# A nanobody at the surface of a winged helix-turn-helix regulator

The target is a winged helix-turn-helix transcriptional regulator from Polyangiaceae: MPNPHPPSPSKVHGPDVEVDLERRRVRCRGESIELTPSEFGVLVALWERPGVVLTRAQLMQRGAEADGQVTERAIDTHVRRIRGKFRPFGVDPIGTVHGVGYRASEG

The starting binder is a nanobody: EVQLQESGGGLVQAGGSLRLSCAASGSIGSIFYTGWYRQAPGKQREVVAVIYRRGKIYYVDSVKGRFTISRDNAKNTVYLQMNSLKPEDTAVYYCNVFNVYSDPGDEWGKGTLVTVSS

Here is the predicted structure of the unmutated complex.
């Protein structure tokens, strides 16, 4: 049954993934996942706007605001690392839109 | 590059135990997690147990309480103690590492067969 309350501004989540913006924590199926500040910034940029495709330039801007060290070229590396860190749970929190960028995964 | 060598598989009767070992060599300094996956005939590869570099451990529900993952950092070896084995545990067990500085980051052993007879 879906949650009847909208997510609070401090948390964004799907069925398996919870992102706590205030505490800067991410969980998958209840277990904490260690992300670097720039990895967290990339994940937040996608997950606070589900369904929106962000380009590498847009993600770089959001990551730079979080860490100040993320470049467009580094975005693919950050996505790969995030995906790898989630992989033991069988969850991919990021979808690729080839030729365009990335989006939060609905999955 | 990391090289992985599994050992310890074999044939065992239901209720029995086995201990798998995975020795890692090469460029091991950037490993984020090490663990075990398995693939039963006709099924997709699934996670069994993972130990993260900071010590956190994850198990798939079907093995909790029966399997124990552990790590010997001096030997660069990860172990999977498999107790109370069931026929449904029959699979090829693969050692896996995730290296954050590699692309792709996952590296896999060749696998070791575990057969549990009823």
């Amino acid at each position: 049954m879906p949650n009847p309350h909208p997510p609070s501004p401090s948390k964004v989540h799907g069925p398996d993934v919870e992102v706590d913006l205030e505490r800067r924590r991410v969980r998958c199926r209840g277990e904490s996942i260690e992300l670097t500040p720039s990895e967290f910034g990339v994940l937040v940029a996608l997950w606070e706007r589900p369904g929106v495709v962000l380009t590498r330039a847009q993600l770089m801007q959001r990551g730079a605001e979080a860490d100040g060290q993320v470049t467009e070229r580094a975005i693919d590396t950050h996505v790969r690392r995030i995906r790898g860190k989630f992989r033991p749970f069988g969850v991919d929190p990021i979808g690729t839109v080839h030729g365009v960028g990335y989006r939060a995964s609905e999955g | 590059e990391v090289q992985l060598q599994e050992s310890g598989g074999g044939l065992v009767q239901a209720g029995g135990s086995l201990r798998l070992s995975c020795a890692a060599s090469g460029s091991i300094g950037s490993i984020f997690y090490t663990g075990w996956y398995r693939q039963a005939p006709g099924k997709q590869r699934e996670v069994v147990a993972v130990i993260y570099r900071r010590g956190k451990i994850y198990y798939v529900d079907s093995v909790k309480g029966r399997f124990t993952i552990s790590r010997d950092n001096a030997k660069n070896t990860v172990y999977l103690q498999m107790n109370s084995l069931k026929p449904e545990d029959t699979a090829v067990y693969y050692c896996n590492v995730f290296n954050v500085y590699s692309d792709p980051g996952d590296e896999w052993g060749k696998g070791t067969l575990v057969t549990v007879s009823s």

The site combines the target's helical residues Thr77, Arg80, Arg81, Gly84, Lys85, Arg87, Pro88 and Phe89 with the loop residues Glu31 and Glu34. It offers a basic stretch, a nonpolar patch and an acidic edge. The nanobody, numbered sequentially along its chain, lays CDR3 against the basic stretch, while its Tyr33, Val47 and Val50 meet the target's Pro88. All structures and outcomes here are computational estimates, and none has been measured.

Each step mutates the parent sequence, meaning the best design so far. Mutated positions always belong to the binder.

## Step 1: Lys58, Leu98 and Leu100

With lysine in place of Tyr58 and leucine in place of both Phe98 and Val100, the binder is predicted to underperform the parent sequence. Lys58 stays against the target's Phe89 and hydrogen-bonds to the Ser32 backbone, while Leu98 touches Gly84 and Arg87. However, the pose shifts, and hydrogen bonds to the target's Arg80, Arg81 and Gly84 disappear. The binder's Asp61 also approaches the like-charged Glu31. These costs may outweigh the new packing.

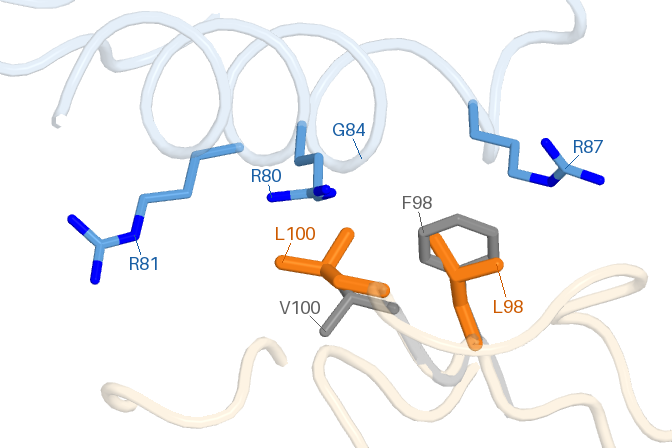
Leucine in place of Phe98 and Val100 near target Arg80, Arg81, Gly84 and Arg87, with old side chains gray (overlaid on the new pose), new ones orange and target residues blue. In every panel, a dashed line is a polar contact in that particular model; the text goes by what most predictions agree on, which may be fewer bonds.

## Step 2: Ser29, Ser54, Asn98 and Leu100

Serine in place of Gly29 and Arg54, asparagine in place of Phe98 and leucine in place of Val100 are together predicted to reduce affinity sharply. No reliable pose emerges, so only the old contacts can be read. Serine cannot reproduce Arg54's salt bridge with the target's Glu34, and asparagine offers Gly84 less nonpolar surface.

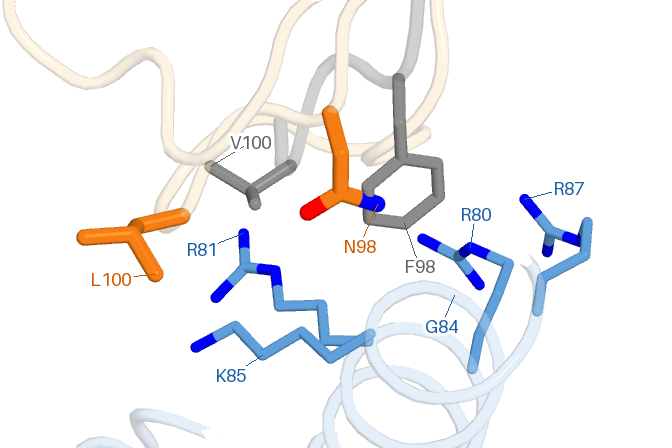
Leucine in place of Val100 and asparagine in place of Phe98, near target Arg81 and Gly84.

## Step 3: Asn52, Ile53 and Leu101

The binder bearing asparagine in place of Tyr52, isoleucine in place of Arg53 and leucine in place of Tyr101 falls far behind in the predictions. Its placement is uncertain. Arg53 and Tyr101 only graze the target, whereas Tyr52 hydrogen-bonds to the backbone of its Lys85, which the shorter asparagine may not reach.

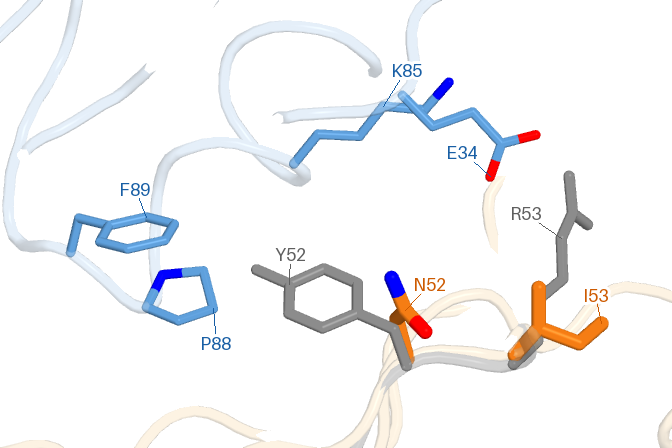
Asparagine in place of Tyr52 and isoleucine in place of Arg53, overlaid on the parent pose near target Glu34 and Lys85.

## Step 4: Asp32, Ser52 and Pro105

For predicted binding, aspartate in place of Phe32, serine in place of Tyr52 and proline in place of Gly105 are strongly detrimental. The complex is unresolved. Phe32 lies against the target's Glu34 and Lys85, so aspartate could bring like charges together. The loss of Tyr52 and a stiffer CDR3 are further suspects.

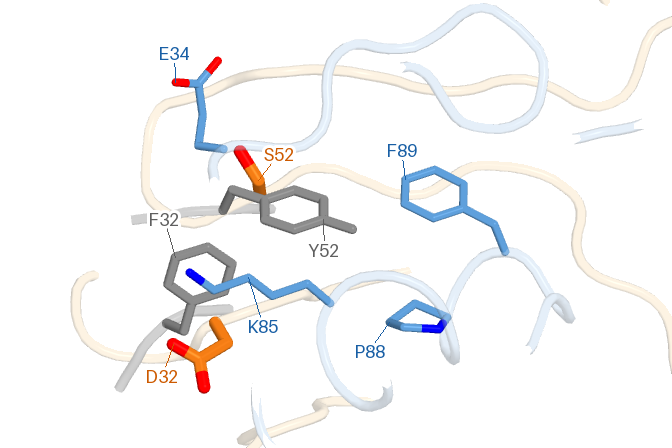
Serine in place of Tyr52 and aspartate in place of Phe32, near target Glu34 and Lys85.

## Step 5: Phe52, Trp58 and Leu98

With phenylalanine in place of Tyr52, tryptophan in place of Tyr58 and leucine in place of Phe98, the modelled binder greatly underperforms its parent. It finds no dependable pose. Phenylalanine lacks the hydroxyl available for bonding to the target's Lys85 backbone, and tryptophan adds bulk beside Phe89. Even chemically modest mutations can be costly in combination.

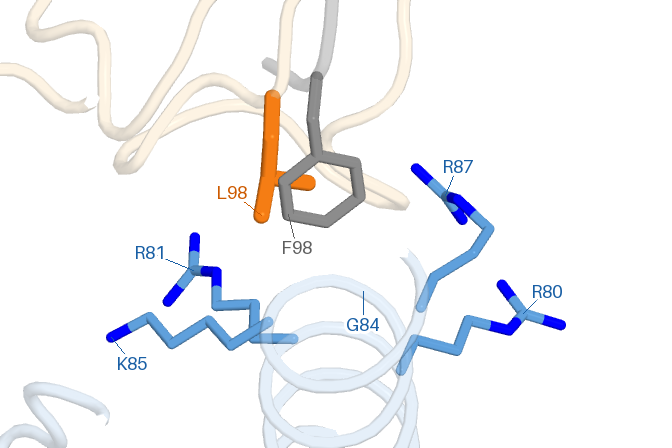
Leucine in place of Phe98, near target Arg81, Gly84 and Lys85.

## Step 6: Ile50, Ala103 and Asn105

Isoleucine in place of Val50, alanine in place of Asp103 and asparagine in place of Gly105 are expected to weaken binding greatly. The model cannot place this variant securely. Isoleucine may crowd the target's Pro88, against which Val50 rests, and alanine removes a negative charge beside Arg80.

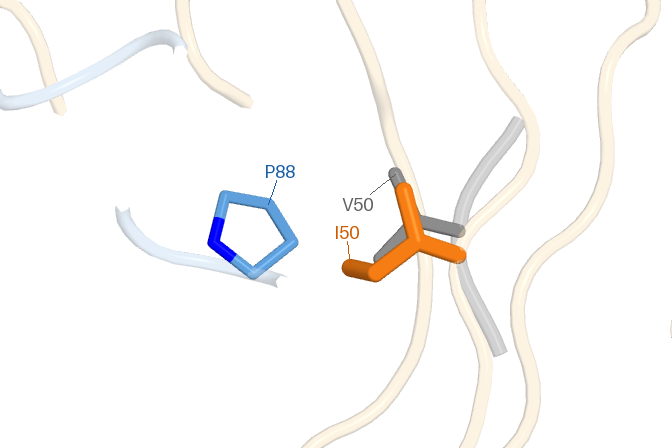
Isoleucine in place of Val50, beside target Pro88.

## Step 7: Ile50, Gly52 and Ser99

The binder bearing isoleucine in place of Val50, glycine in place of Tyr52 and serine in place of Asn99 is computed to fare far worse than its parent. Its pose is undetermined. Asn99 only brushes the target's Arg80, so suspicion falls more on the bulkier residue at Pro88 and the missing tyrosine at Lys85.

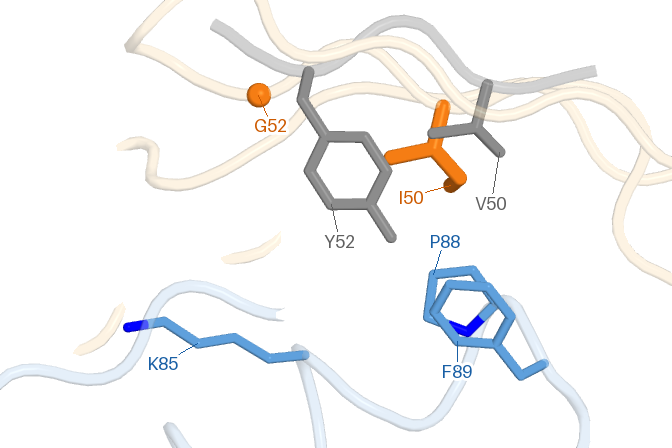
Isoleucine in place of Val50 and glycine in place of Tyr52, near target Lys85, Pro88 and Phe89.

## Step 8: Arg58, Arg98 and Asn106

Arginine in place of Tyr58 and Phe98, with asparagine in place of Asp106, is strongly detrimental to predicted binding. No convincing complex forms. Asparagine gives up the salt bridge to the target's Arg87, and Arg98 introduces positive charge opposite an already basic helix, where repulsion is plausible.

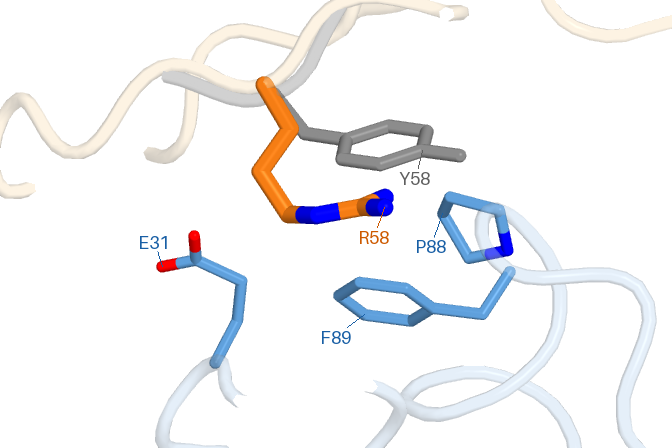
Arginine in place of Tyr58, overlaid on the parent pose near target Glu31, Pro88 and Phe89.

## Step 9: Leu29, Asp98 and Glu101

With leucine in place of Gly29, aspartate in place of Phe98 and glutamate in place of Tyr101, the binder is predicted to underperform by a wide margin. No pose is trustworthy. Acids might seem suited to a basic helix, but Phe98 covers the target's Gly84. Glycine exposes the helix backbone, and burying a carboxylate there would probably be costly.

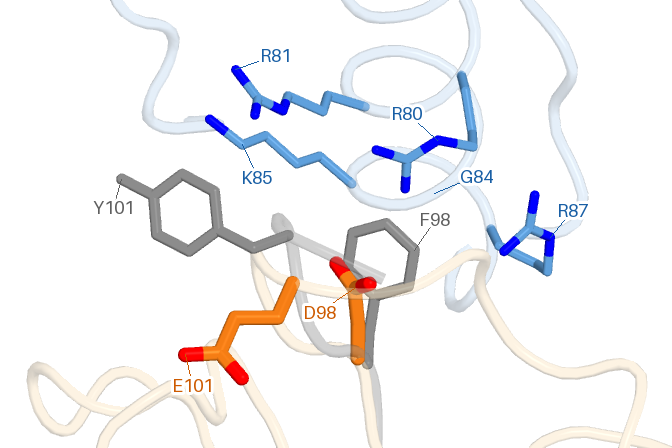
Aspartate in place of Phe98 and glutamate in place of Tyr101, overlaid on the parent pose near target Arg81 and Gly84.

## Step 10: Ile33, Tyr54, Gln101 and Arg102

Isoleucine in place of Tyr33, tyrosine in place of Arg54, glutamine in place of Tyr101 and arginine in place of Ser102 are predicted to reduce affinity severely. The binding geometry is unclear. The mutations remove the side chains that bond to the target's Gly84 backbone and Glu34, and add positive charge near Arg80.

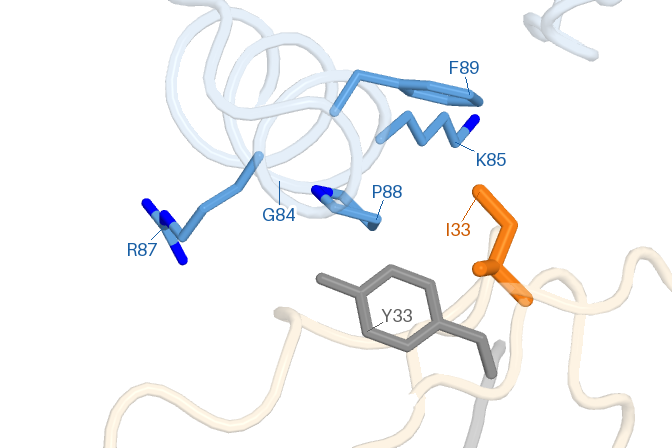
Isoleucine in place of Tyr33, near target Gly84 and Pro88.

## Step 11: Ile98, Val101, Ser103 and Ser105

The binder bearing isoleucine in place of Phe98, valine in place of Tyr101 and serine in place of Asp103 and Gly105 trails its parent badly in the calculations. It has no settled pose. Losing the acid beside the target's Arg80 may matter, as may a change in CDR3's shape.

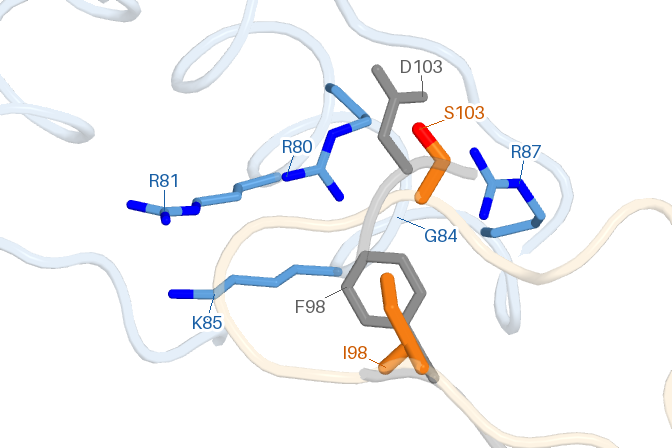
Isoleucine in place of Phe98 and serine in place of Asp103, overlaid on the parent pose near target Arg80 and Gly84.

## Step 12: Arg56, Lys58, Lys104 and Glu106

For predicted binding, arginine in place of Lys56, lysine in place of Tyr58 and Pro104, and glutamate in place of Asp106 are beneficial. The target's Glu31, previously only grazed by Lys56, now forms salt bridges with Arg56 and Lys58, and the latter still lies against Phe89. The longer Glu106 keeps the bridge to Arg87 and also reaches Gly84. Lys104 makes little contact.

As the pose shifts, the binder's Tyr37 meets Arg87, its Phe32 leaves Glu34 and Lys85, and its Ser102 switches its backbone bond from Arg80 to Arg81. Charge pairing at Glu31 is a plausible source of the gain, although Lys58 did not form that bridge in step 1 and so seems to depend on context. This variant becomes the parent sequence.

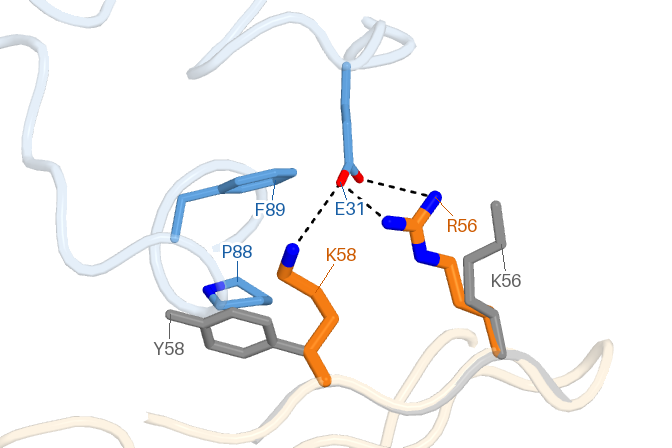
Lysine in place of Tyr58 and arginine in place of Lys56 near target Glu31 and Phe89, with the old binder overlaid on the new pose.

## Step 13: Arg58, Tyr98 and Leu106

With arginine in place of Lys58, tyrosine in place of Phe98 and leucine in place of Glu106, the modelled binder performs far below the new parent. It cannot be positioned reliably. Leucine cannot pair with the target's Arg87, echoing the charge lost in step 8, and tyrosine adds a hydroxyl where Phe98 nestles among Arg81, Gly84 and Lys85.

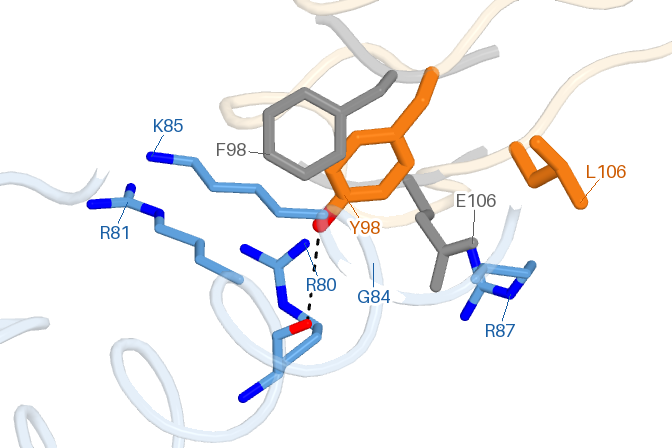
Tyrosine in place of Phe98 and leucine in place of Glu106, near target Gly84 and Arg87.

## Step 14: Ser98, Arg104 and Ala105

Serine in place of Phe98, arginine in place of Lys104 and alanine in place of Gly105 are expected to lower affinity steeply. No credible pose results. Serine probably leaves the target's Gly84 poorly covered. Gly105 hardly touches the target, but may give the loop flexibility it needs.

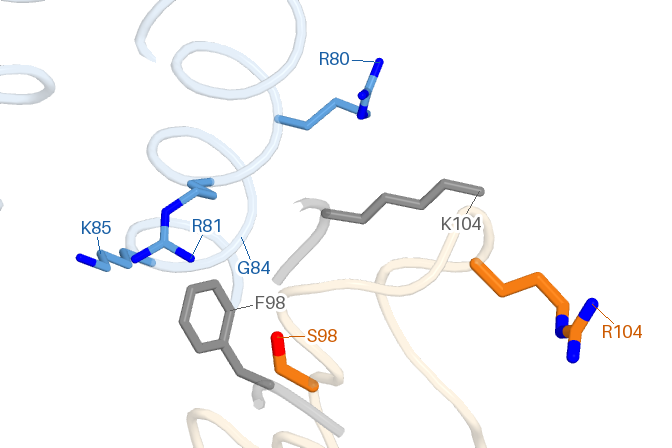
Serine in place of Phe98 and arginine in place of Lys104, near target Arg80, Arg81 and Gly84.

## Step 15: Gly30, Ser53 and Leu98

The binder bearing glycine in place of Ser30, serine in place of Arg53 and leucine in place of Phe98 is predicted to outperform the parent sequence. Positions 30 and 53 make no lasting target contact before or after. Leu98 releases the target's Arg81 but stays on Gly84 and Lys85. The binder's Phe32 regains Lys85, Tyr33 settles against Gly84 and the Asp103 backbone bonds to Arg80, while Tyr52 and Trp108 lose packing.

A smaller side chain may let its neighbors approach the helix. Yet Leu98 also appeared in the less favorable steps 1 and 5, so it cannot take the credit alone. All three mutations are carried forward.

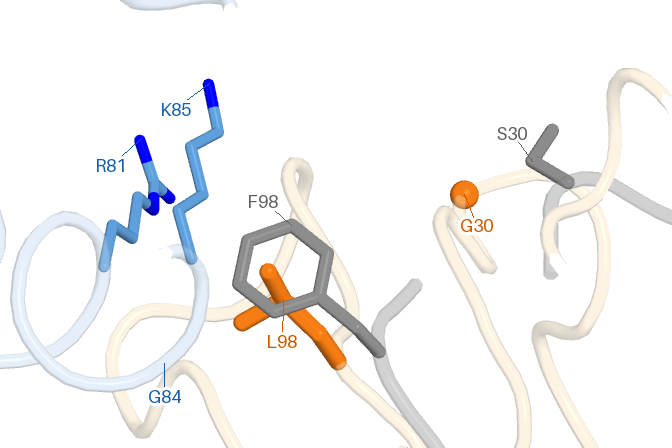
Leucine in place of Phe98 and glycine in place of Ser30, with target Arg81, Gly84 and Lys85.

## Step 16: Asp33, Arg52, Glu54 and Asn104

Aspartate in place of Tyr33, arginine in place of Tyr52, glutamate in place of Arg54 and asparagine in place of Lys104 are strongly detrimental to predicted binding. The pose shifts, and Arg52 engages the target's Glu31, Ser32 and Phe89 where tyrosine had made only glancing contact. But Asp33 loses the hydrogen bond to Gly84 and most contact with Pro88. Glu54 trades the bridge to Glu34 for a like-charge encounter with Glu31, and the binder's Asp103 nears the target's Glu39. Asn104 remains peripheral. The new contacts apparently cannot offset these costs.

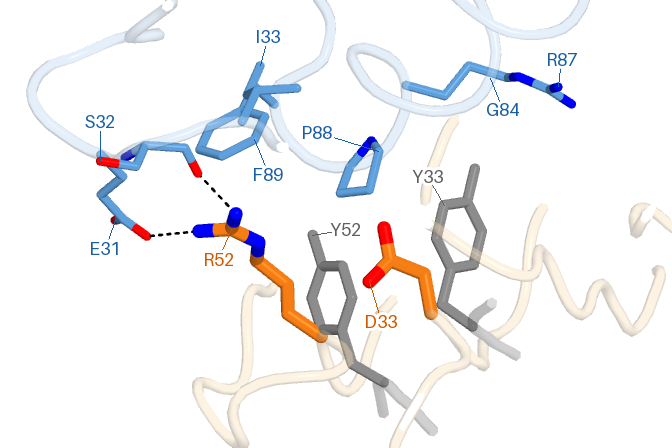
Arginine in place of Tyr52 and aspartate in place of Tyr33, near target Glu31, Gly84, Pro88 and Phe89.

## The resulting design

The best design combines the mutations of steps 12 and 15: EVQLQESGGGLVQAGGSLRLSCAASGSIGGIFYTGWYRQAPGKQREVVAVIYSRGRIKYVDSVKGRFTISRDNAKNTVYLQMNSLKPEDTAVYYCNVLNVYSDKGEEWGKGTLVTVSS

It is predicted to bind far better than the starting nanobody, though its modelled interface is only moderately certain.

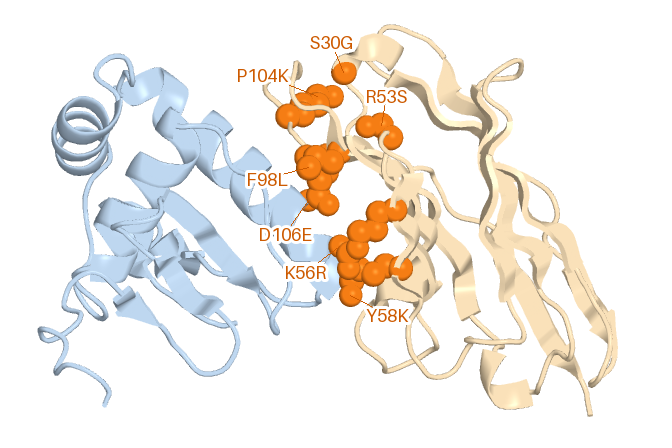
The final complex, with the target pale blue, the binder pale orange and side chains that differ from the start as orange spheres.

## What the target asks of a binder

The predictions favor a binder that matches each part of the site. At the acidic edge, its Arg54 pairs with Glu34, and its Arg56 and Lys58 with Glu31. Along the basic stretch, its Asp103 pairs with Arg81 and its Glu106 with Arg87, while backbone groups at 100, 102 and 103 bond to Arg80 or Arg81. Between these regions, the binder's Tyr33 bonds to the Gly84 backbone, Leu98 and Phe32 supply nonpolar cover around Gly84 and Lys85, and Val47 and Val50 meet Pro88.

The predictions disfavor removing those charges, placing acids near Glu31 or Glu34, and putting polar side chains at 98. Every variant that replaces the binder's Tyr33, Val50, Tyr52, Tyr101 or Gly105 also fares poorly. Because no mutation is tested alone, these preferences remain inferences from combinations.